# Mutations in a nanobody designed against an AlpA family phage regulatory protein

Target, an AlpA family phage regulatory protein from Limnohabitans: MKTNHQSAPALTPPPLTMKLLRLHGVEEKTGLKKSAIYAAMANKDDPFPAPVRIGARAVAWRLADVEAWIAGRTEARPQGGGK

Starting nanobody, numbered sequentially rather than by an antibody scheme: QVQLVESGGGSVQAGGSLRLSCAASGNTFEVWNMGWFRQAPGKEREGVAALSVLLDFPYYADSVKGRFTVSLDNAKNTVYLQMNSLKPEDTALYYCAAGLSGSLVGILEPSGYDYWGQGTQVTVSA

Here is the predicted structure of the unmutated complex.
């Protein structure tokens, strides 16, 4: 019995975790500016993914992690009760 | 191994300023975060301010926002905490800490840190 989340077999592209984005690429992908990205990384309930070190003073983000975070966004709706 | 040496503590009147320093040595290239914590007698150690070293981005506890500033001097491997508009409730033993985790979720939590200094006392009189 298949679940609704199981996809059909298909040509699988290389794992997206093999591609890294620098900050500008993350801004383009998410629509967030630097300070919003950095603040989101400290969010206790829904943290933006941590980067990896790619040099002595350089970091990057795994594309797959960024895309998973994007996919986890919920639609913005007004909510009763202040939540 | 990372070694941390704090300095700059002391006594000051309410409204005054102090600057704490934390000199880091050893395998400092592995450090992701530097944090300042404080502990008053009978209280738990709490996060005050922290810096993501590689992002050069500060984080502050609500109780100190606008009064305290954390900064880094890369050439000296030294992190500073500038404390302005000091209040008696800021009285505590202040610790510098270094974290090797790239996660920022615990950046103001003691559990997010791997190395600790011995602390420097700050006393603010009314």
């Amino acid at each position: 019995m298949k679940t609704n989340h199981q996809s059909a077999p298909a040509l699988t592209p290389p794992p997206l975790t093999m591609k890294l984005l620098r900050l500008h690429g993350v801004e383009e992908k998410t629509g967030l500016k630097k300070s919003a990205i950095y603040a989101a990384m400290a969010n206790k309930d829904d943290p933006f993914p941590a980067p990896v070190r790619i040099g002595a003073r350089a970091v990057a983000w795994r594309l797959a992690d960024v895309e998973a975070w994007i996919a986890g966004r919920t639609e913005a709706r007004p909510q009763g009760g202040g939540k | 191994q990372v070694q941390l040496v704090e300095s700059g503590g002391g006594s000051v009147q309410a409204g005054g300023s102090l600057r704490l320093s934390c000199a880091a040595s050893g395998n400092t290239f592995e450090v992701w975060n530097m944090g300042w914590f404080r502990q008053a007698p009978g209280k738990e150690r709490e996060g005050v301010a922290a810096l993501s070293v590689l992002l050069d981005f500060p984080y502050y506890a609500d109780s100190v926002k606008g009064r305290f500033t954390v900064s880094l001097d890369n050439a000296k491997n030294t992190v500073y905490l500038q404390m302005n508009s000091l209040k008696p409730e800021d009285t505590a033993l202040y610790y510098c800490a270094a974290g090797l985790s790239g996660s920022l979720v615990g950046i103001l939590e003691p559990s997010g840190y791997d190395y600790w200094g011995q602390g420097t006392q700050v006393t603010v009189s009314a």

All structures and outcomes below are predictions from a structural model, plausible but unverified by experiment.

1. When Y59V was introduced into the starting binder, predicted binding held about steady. In CDR2, Y59 had donated a hydrogen bond to the backbone of target Y38 and rested against target A42. Valine, short and without a hydroxyl, made no lasting contact, and binder F57 and E109 also lost their contacts with target S35 and K44, respectively. These losses did not explain the unchanged outcome. The starting design remained the parent.

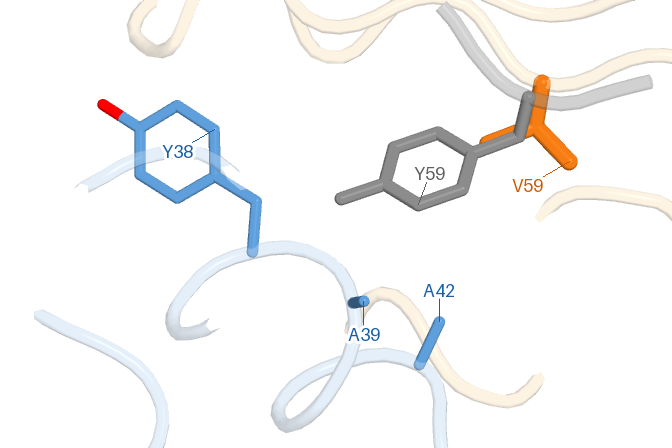
Y59V near target Y38, A39 and A42, with the old side chain in gray, the new one in orange and target residues in blue. Only one of the repeated predictions is pictured each time, with dashes for its possible hydrogen bonds; only those that persist from model to model count as bonds in the text.

2. The predicted consequence of V105W was weakened binding. Valine at this CDR3 position lay against target K44 and P47, and tryptophan met the same loop residues. The large indole found no new partner and may have fitted this surface less comfortably. The parent was kept.

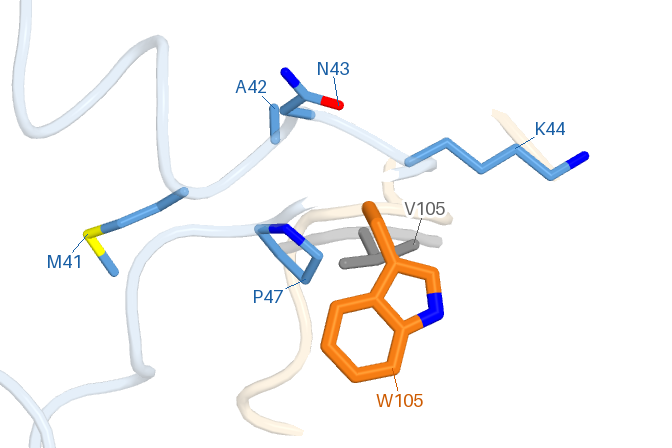
V105W beside target M41, A42, N43, K44 and P47.

3. The L55T variant was predicted to lose much of its affinity. In CDR2, L55 had nestled against target Y38, M41 and W61, a hydrophobic group well suited to leucine. With threonine, the model could not place the binder reliably. A shorter, more polar side chain probably left this patch poorly covered, and the mutation was dropped.

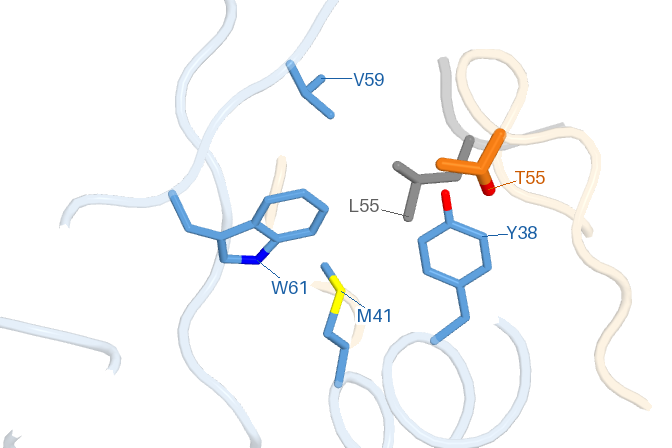
L55T among target Y38, M41, V59 and W61.

4. Variant Y59D/L104I gave a large predicted loss of affinity. In the parent, Y59 engaged target Y38 and A42, while L104 in CDR3 covered target M41 and A42. The variant had no dependable bound structure. A charge beside the target helix or a branch close to the CDR3 backbone could have been responsible, but the two were not separated. Neither was kept.

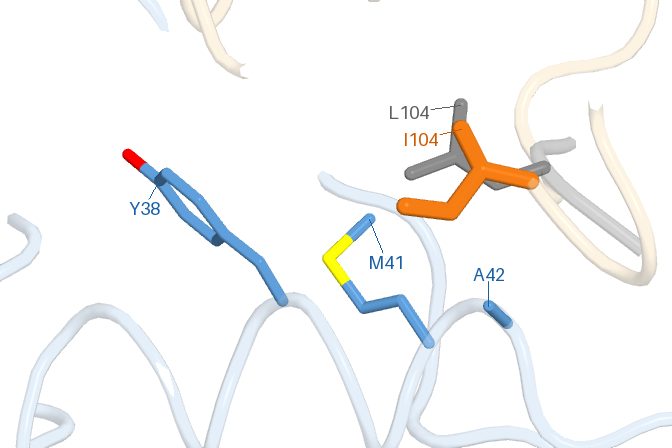
L104I near target Y38, M41 and A42.

5. With G102A in place, the binder was predicted to hold the target more tightly. Glycine and alanine at this CDR3 position both only grazed target A50 and P51, so the contacts offered no explanation. Alanine permits fewer backbone conformations and may have steadied the loop. This variant became the parent.

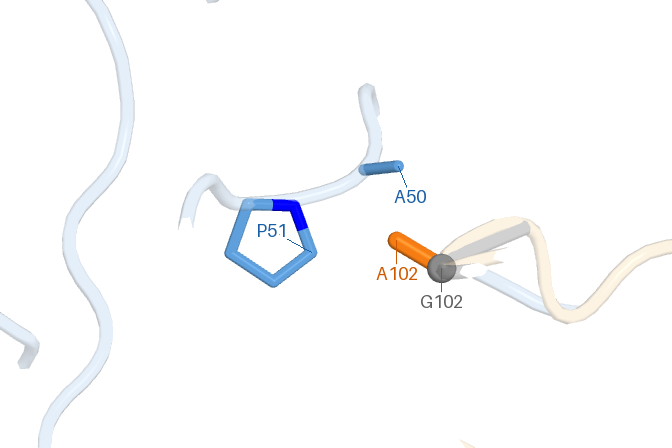
G102A next to target A50 and P51.

6. For L54F/L55N, the prediction was far worse binding. Binder L54 had leaned on target R53 and V59, and L55 on target Y38, M41 and W61. No convincing complex emerged after the change. A polar amide at 55 would suit that hydrophobic patch poorly, echoing the threonine result, although the bulkier ring at 54 may also have contributed. The parent stood.

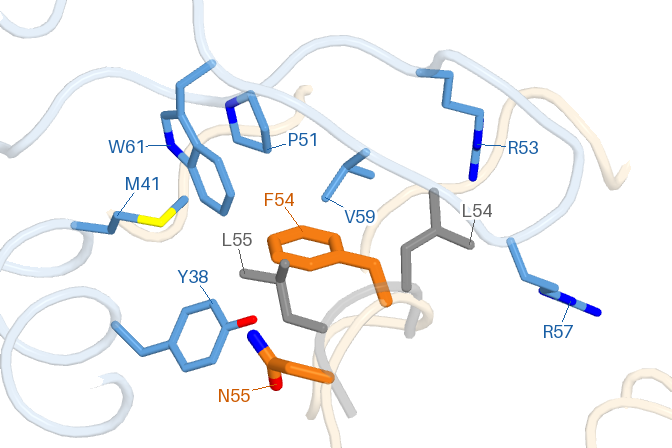
L54F/L55N with target Y38, M41, P51, R53, R57, V59 and W61.

7. When F57I/E109Q was introduced into the parent, predicted binding declined steeply. F57 in CDR2 had spanned target S35 and Y38, whereas isoleucine reached only Y38. Neutral glutamine gave up the salt bridge from E109 in CDR3 to target K44. Binder Y59 also lost its hydrogen bond and its contact with target A42. Either mutation could have caused the decline, and both were discarded.

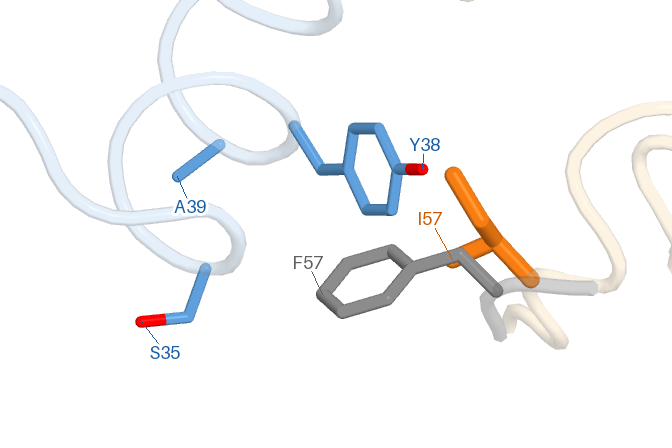
F57I beside target S35, Y38 and A39.

8. The computed consequence of V105L was weaker binding. Leucine preserved valine's contacts with target K44 and P47 and also reached target A42, yet the extra contact brought no benefit. Together with the tryptophan result, this suggested that the site preferred a compact side chain. Valine stayed.

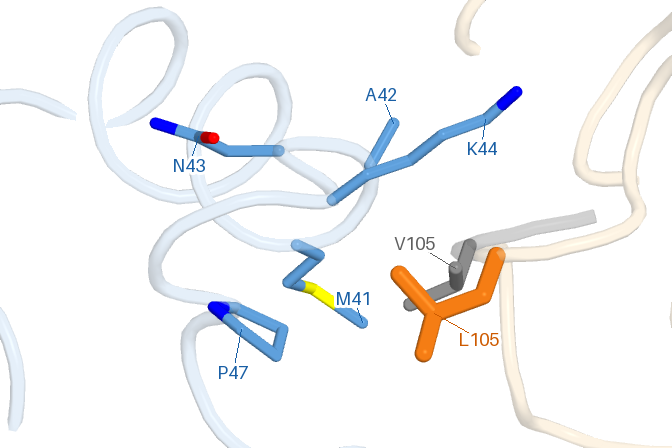
V105L beside target M41, A42, N43, K44 and P47.

9. The F57L/V105T variant was expected to lose a great deal of affinity. Leucine at 57 retained target Y38 but lost S35, and binder Y59 again let go of the target helix. Threonine at 105, shaped like valine but polar, touched target A42 as well as K44 and P47. Binder V31 gained a backbone hydrogen bond to target R53. The resemblance to variant 7 pointed toward the missing ring at 57, without clearing the threonine. The parent was retained.

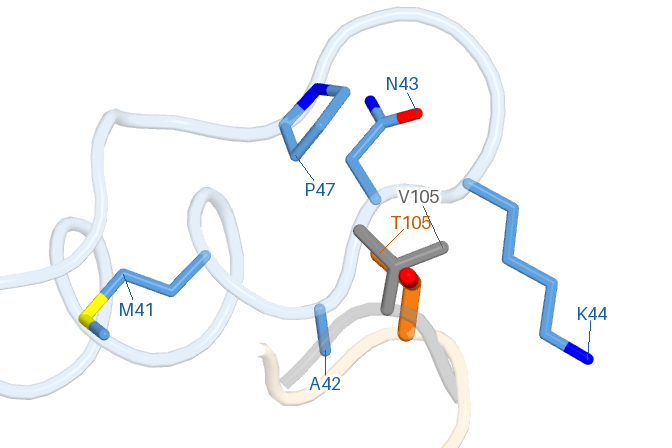
V105T beside target M41, A42, N43, K44 and P47.

10. Variant Y59R/S103D produced a predicted loss of affinity. Arginine merely brushed target A42 and lacked tyrosine's hydrogen bond and packing with target Y38. In CDR3, S103 had lightly touched target A50, but aspartate made no steady contact. Binder V105 picked up target A42, while the contact of F57 with target S35 and the E109 salt bridge disappeared. Either new charge may have been ill suited to these uncharged surfaces, and neither was carried forward.

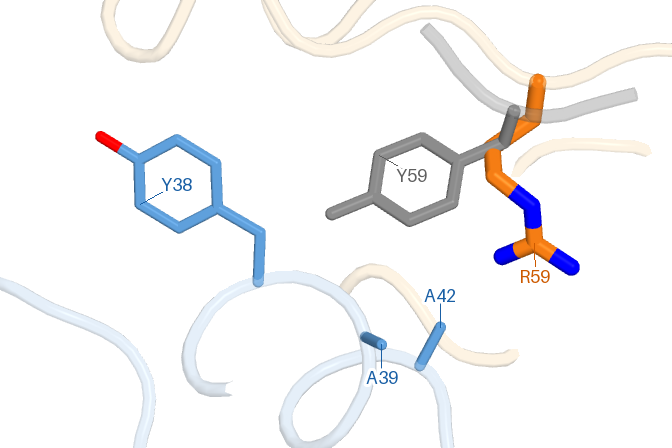
Y59R near target Y38, A39 and A42.

11. With L54G/F57W in place, the binder was predicted to bind about as before. Glycine gave up most of leucine's contact with target R53 and V59. Tryptophan kept target S35 and Y38 and extended to K34, and the backbone hydrogen bond to target R53 shifted from binder F29 to V31. The larger ring may have offset the missing leucine, or both changes may have mattered little. The parent was unchanged.

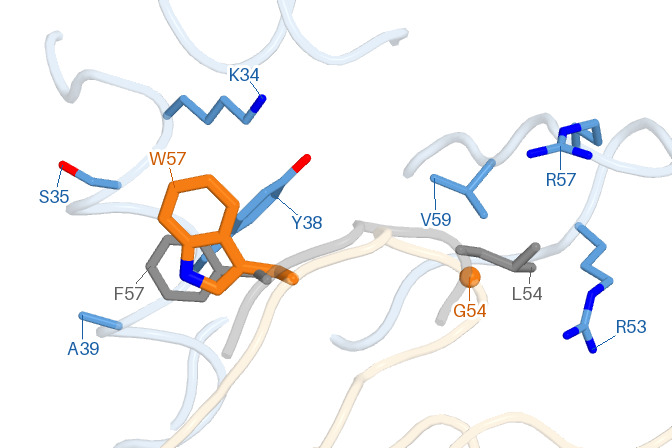
L54G/F57W with target K34, S35, Y38, A39, R53, R57 and V59.

12. For L55F/F57V, the prediction was far worse binding. The parent's L55 and F57 both contacted target Y38, with L55 also reaching M41 and W61 and F57 reaching S35. The model found no trustworthy arrangement for the variant. Phenylalanine may have crowded position 55, or valine may have been too small at 57. Both were rejected.

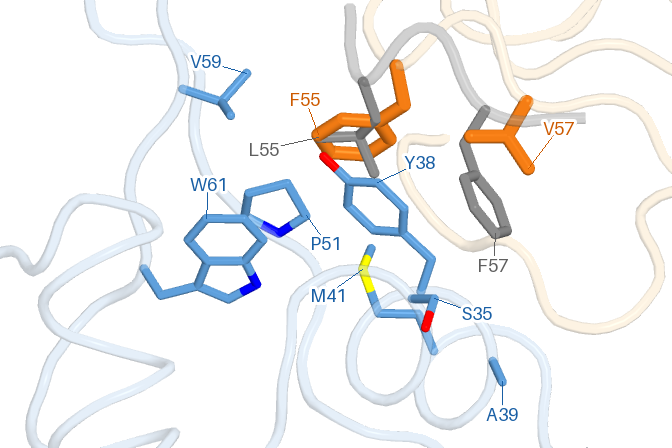
L55F/F57V with target S35, Y38, A39, M41, P51, V59 and W61.

13. When E30D/S52A was introduced into the parent, predicted binding improved. Neither binder position, 30 in CDR1 or 52 in CDR2, touched the target consistently before or after. A shorter acid or the removal of a hydroxyl might have adjusted loop shape, but the contacts gave no reason and neither mutation was tested alone. Both joined G102A in the new parent.

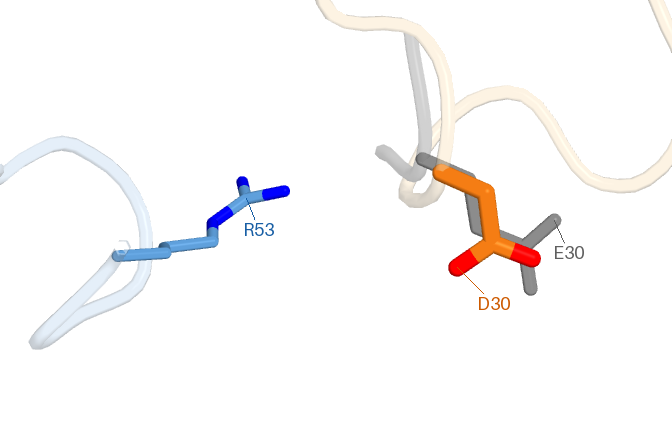
E30D near target R53.

14. The modelled consequence of L54V/L104W was weakened binding. Valine at 54 kept target V59 but lost R53. Tryptophan at 104 added target A50 and P51 to leucine's contacts with M41 and A42. Nearby, binder L55 exchanged target M41 for V59, and binder F29 stopped packing against target R53, to which binder V31 gained a backbone hydrogen bond. The indole may have displaced L55, though the valine could share the blame. The parent was kept.

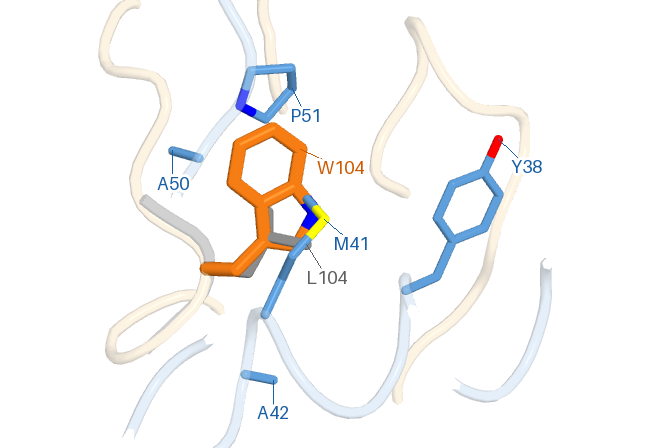
L104W among target Y38, M41, A42, A50 and P51.

15. The F57I variant was predicted to lose affinity sharply. As before, isoleucine held target Y38 but not S35. In addition, binder L55 lost target Y38 and binder Y59 lost target A42. This mutation alone was therefore enough for a large decline, suggesting that a flat aromatic ring at 57 helped seat its CDR2 neighbours against the helix. Phenylalanine stayed.

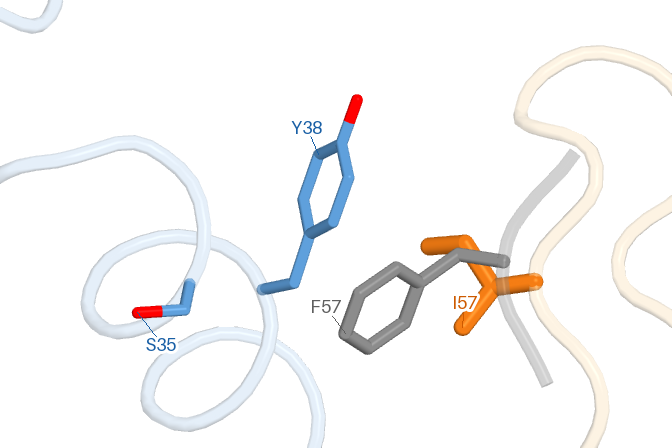
F57I beside target S35 and Y38.

16. Variant L104A/G112K gave a predicted gain in affinity. Alanine still met target M41 and A42, so leucine's length was unnecessary for those contacts. Position 112 in CDR3 had no stable contact as either glycine or lysine. Less crowding at 104 would fit the poorer results of variants carrying isoleucine or tryptophan there, but lysine could instead have influenced the loop. The pair entered the parent together.

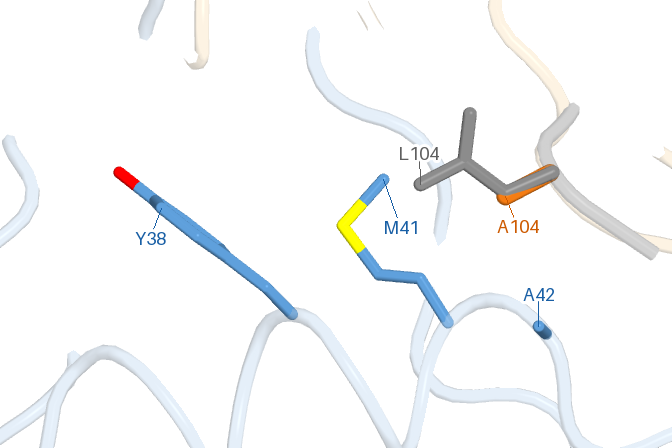
L104A near target Y38, M41 and A42.

17. With F29Y/Y59V in place, the binder was predicted to hold the target more loosely. In CDR1, tyrosine preserved F29's backbone hydrogen bond and packing with target R53 but lost target A56. Valine at 59 again left the helix, and binder F57 lost target S35, while framework N74 gained packing against target R57. The earlier tolerance of Y59V cast suspicion on F29Y, but the parent had changed since then, leaving the cause uncertain. Neither was adopted.

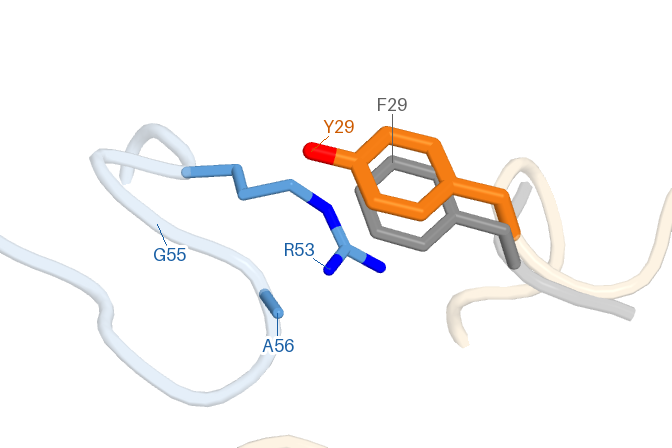
F29Y beside target R53, G55 and A56.

The best design was variant 16, carrying E30D/S52A/G102A/L104A/G112K. It was predicted to bind far better than the starting nanobody, and its interface was modelled with confidence.

Final sequence: QVQLVESGGGSVQAGGSLRLSCAASGNTFDVWNMGWFRQAPGKEREGVAALAVLLDFPYYADSVKGRFTVSLDNAKNTVYLQMNSLKPEDTALYYCAAGLSASAVGILEPSKYDYWGQGTQVTVSA

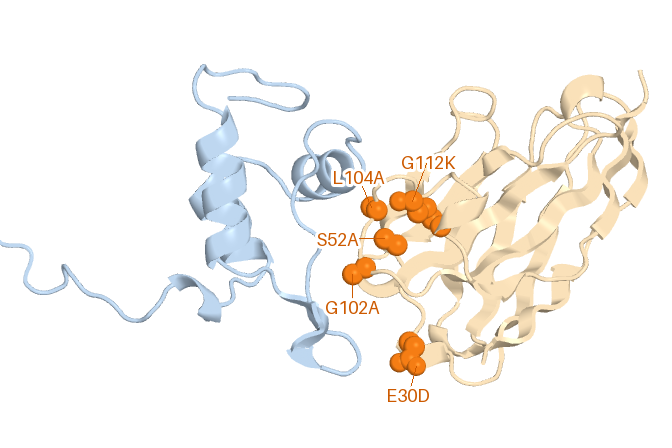
The final complex, with the target in pale blue, the binder in pale orange and side chains that differ from the start as orange spheres.

Against this target, the predictions favored a hydrophobic CDR2 face on the helix bearing target S35, Y38, M41 and A42. Its key residues were leucine at binder position 55 and an aromatic ring at 57, either phenylalanine or, alongside L54G, tryptophan. Binder Y59 added a hydrogen bond but was replaceable by valine in the starting design. On the target strands, binder F29 and L54 met R53, while W32, never varied, covered target P51, V52, R53 and V59.

In CDR3, the predictions favored compact side chains: alanine at 102, alanine at 104 in combination with K112, and valine at 105. E109 supplied a salt bridge to target K44, though its value was never isolated. The changes to avoid were polar residues at 55, aliphatic residues at 57 and larger ones at 105; charges at 59 and tryptophan at 104 also fared poorly, though only in pairs. The predicted gains came without new contacts at the mutated positions, from changes that left the main hydrophobic contacts in place.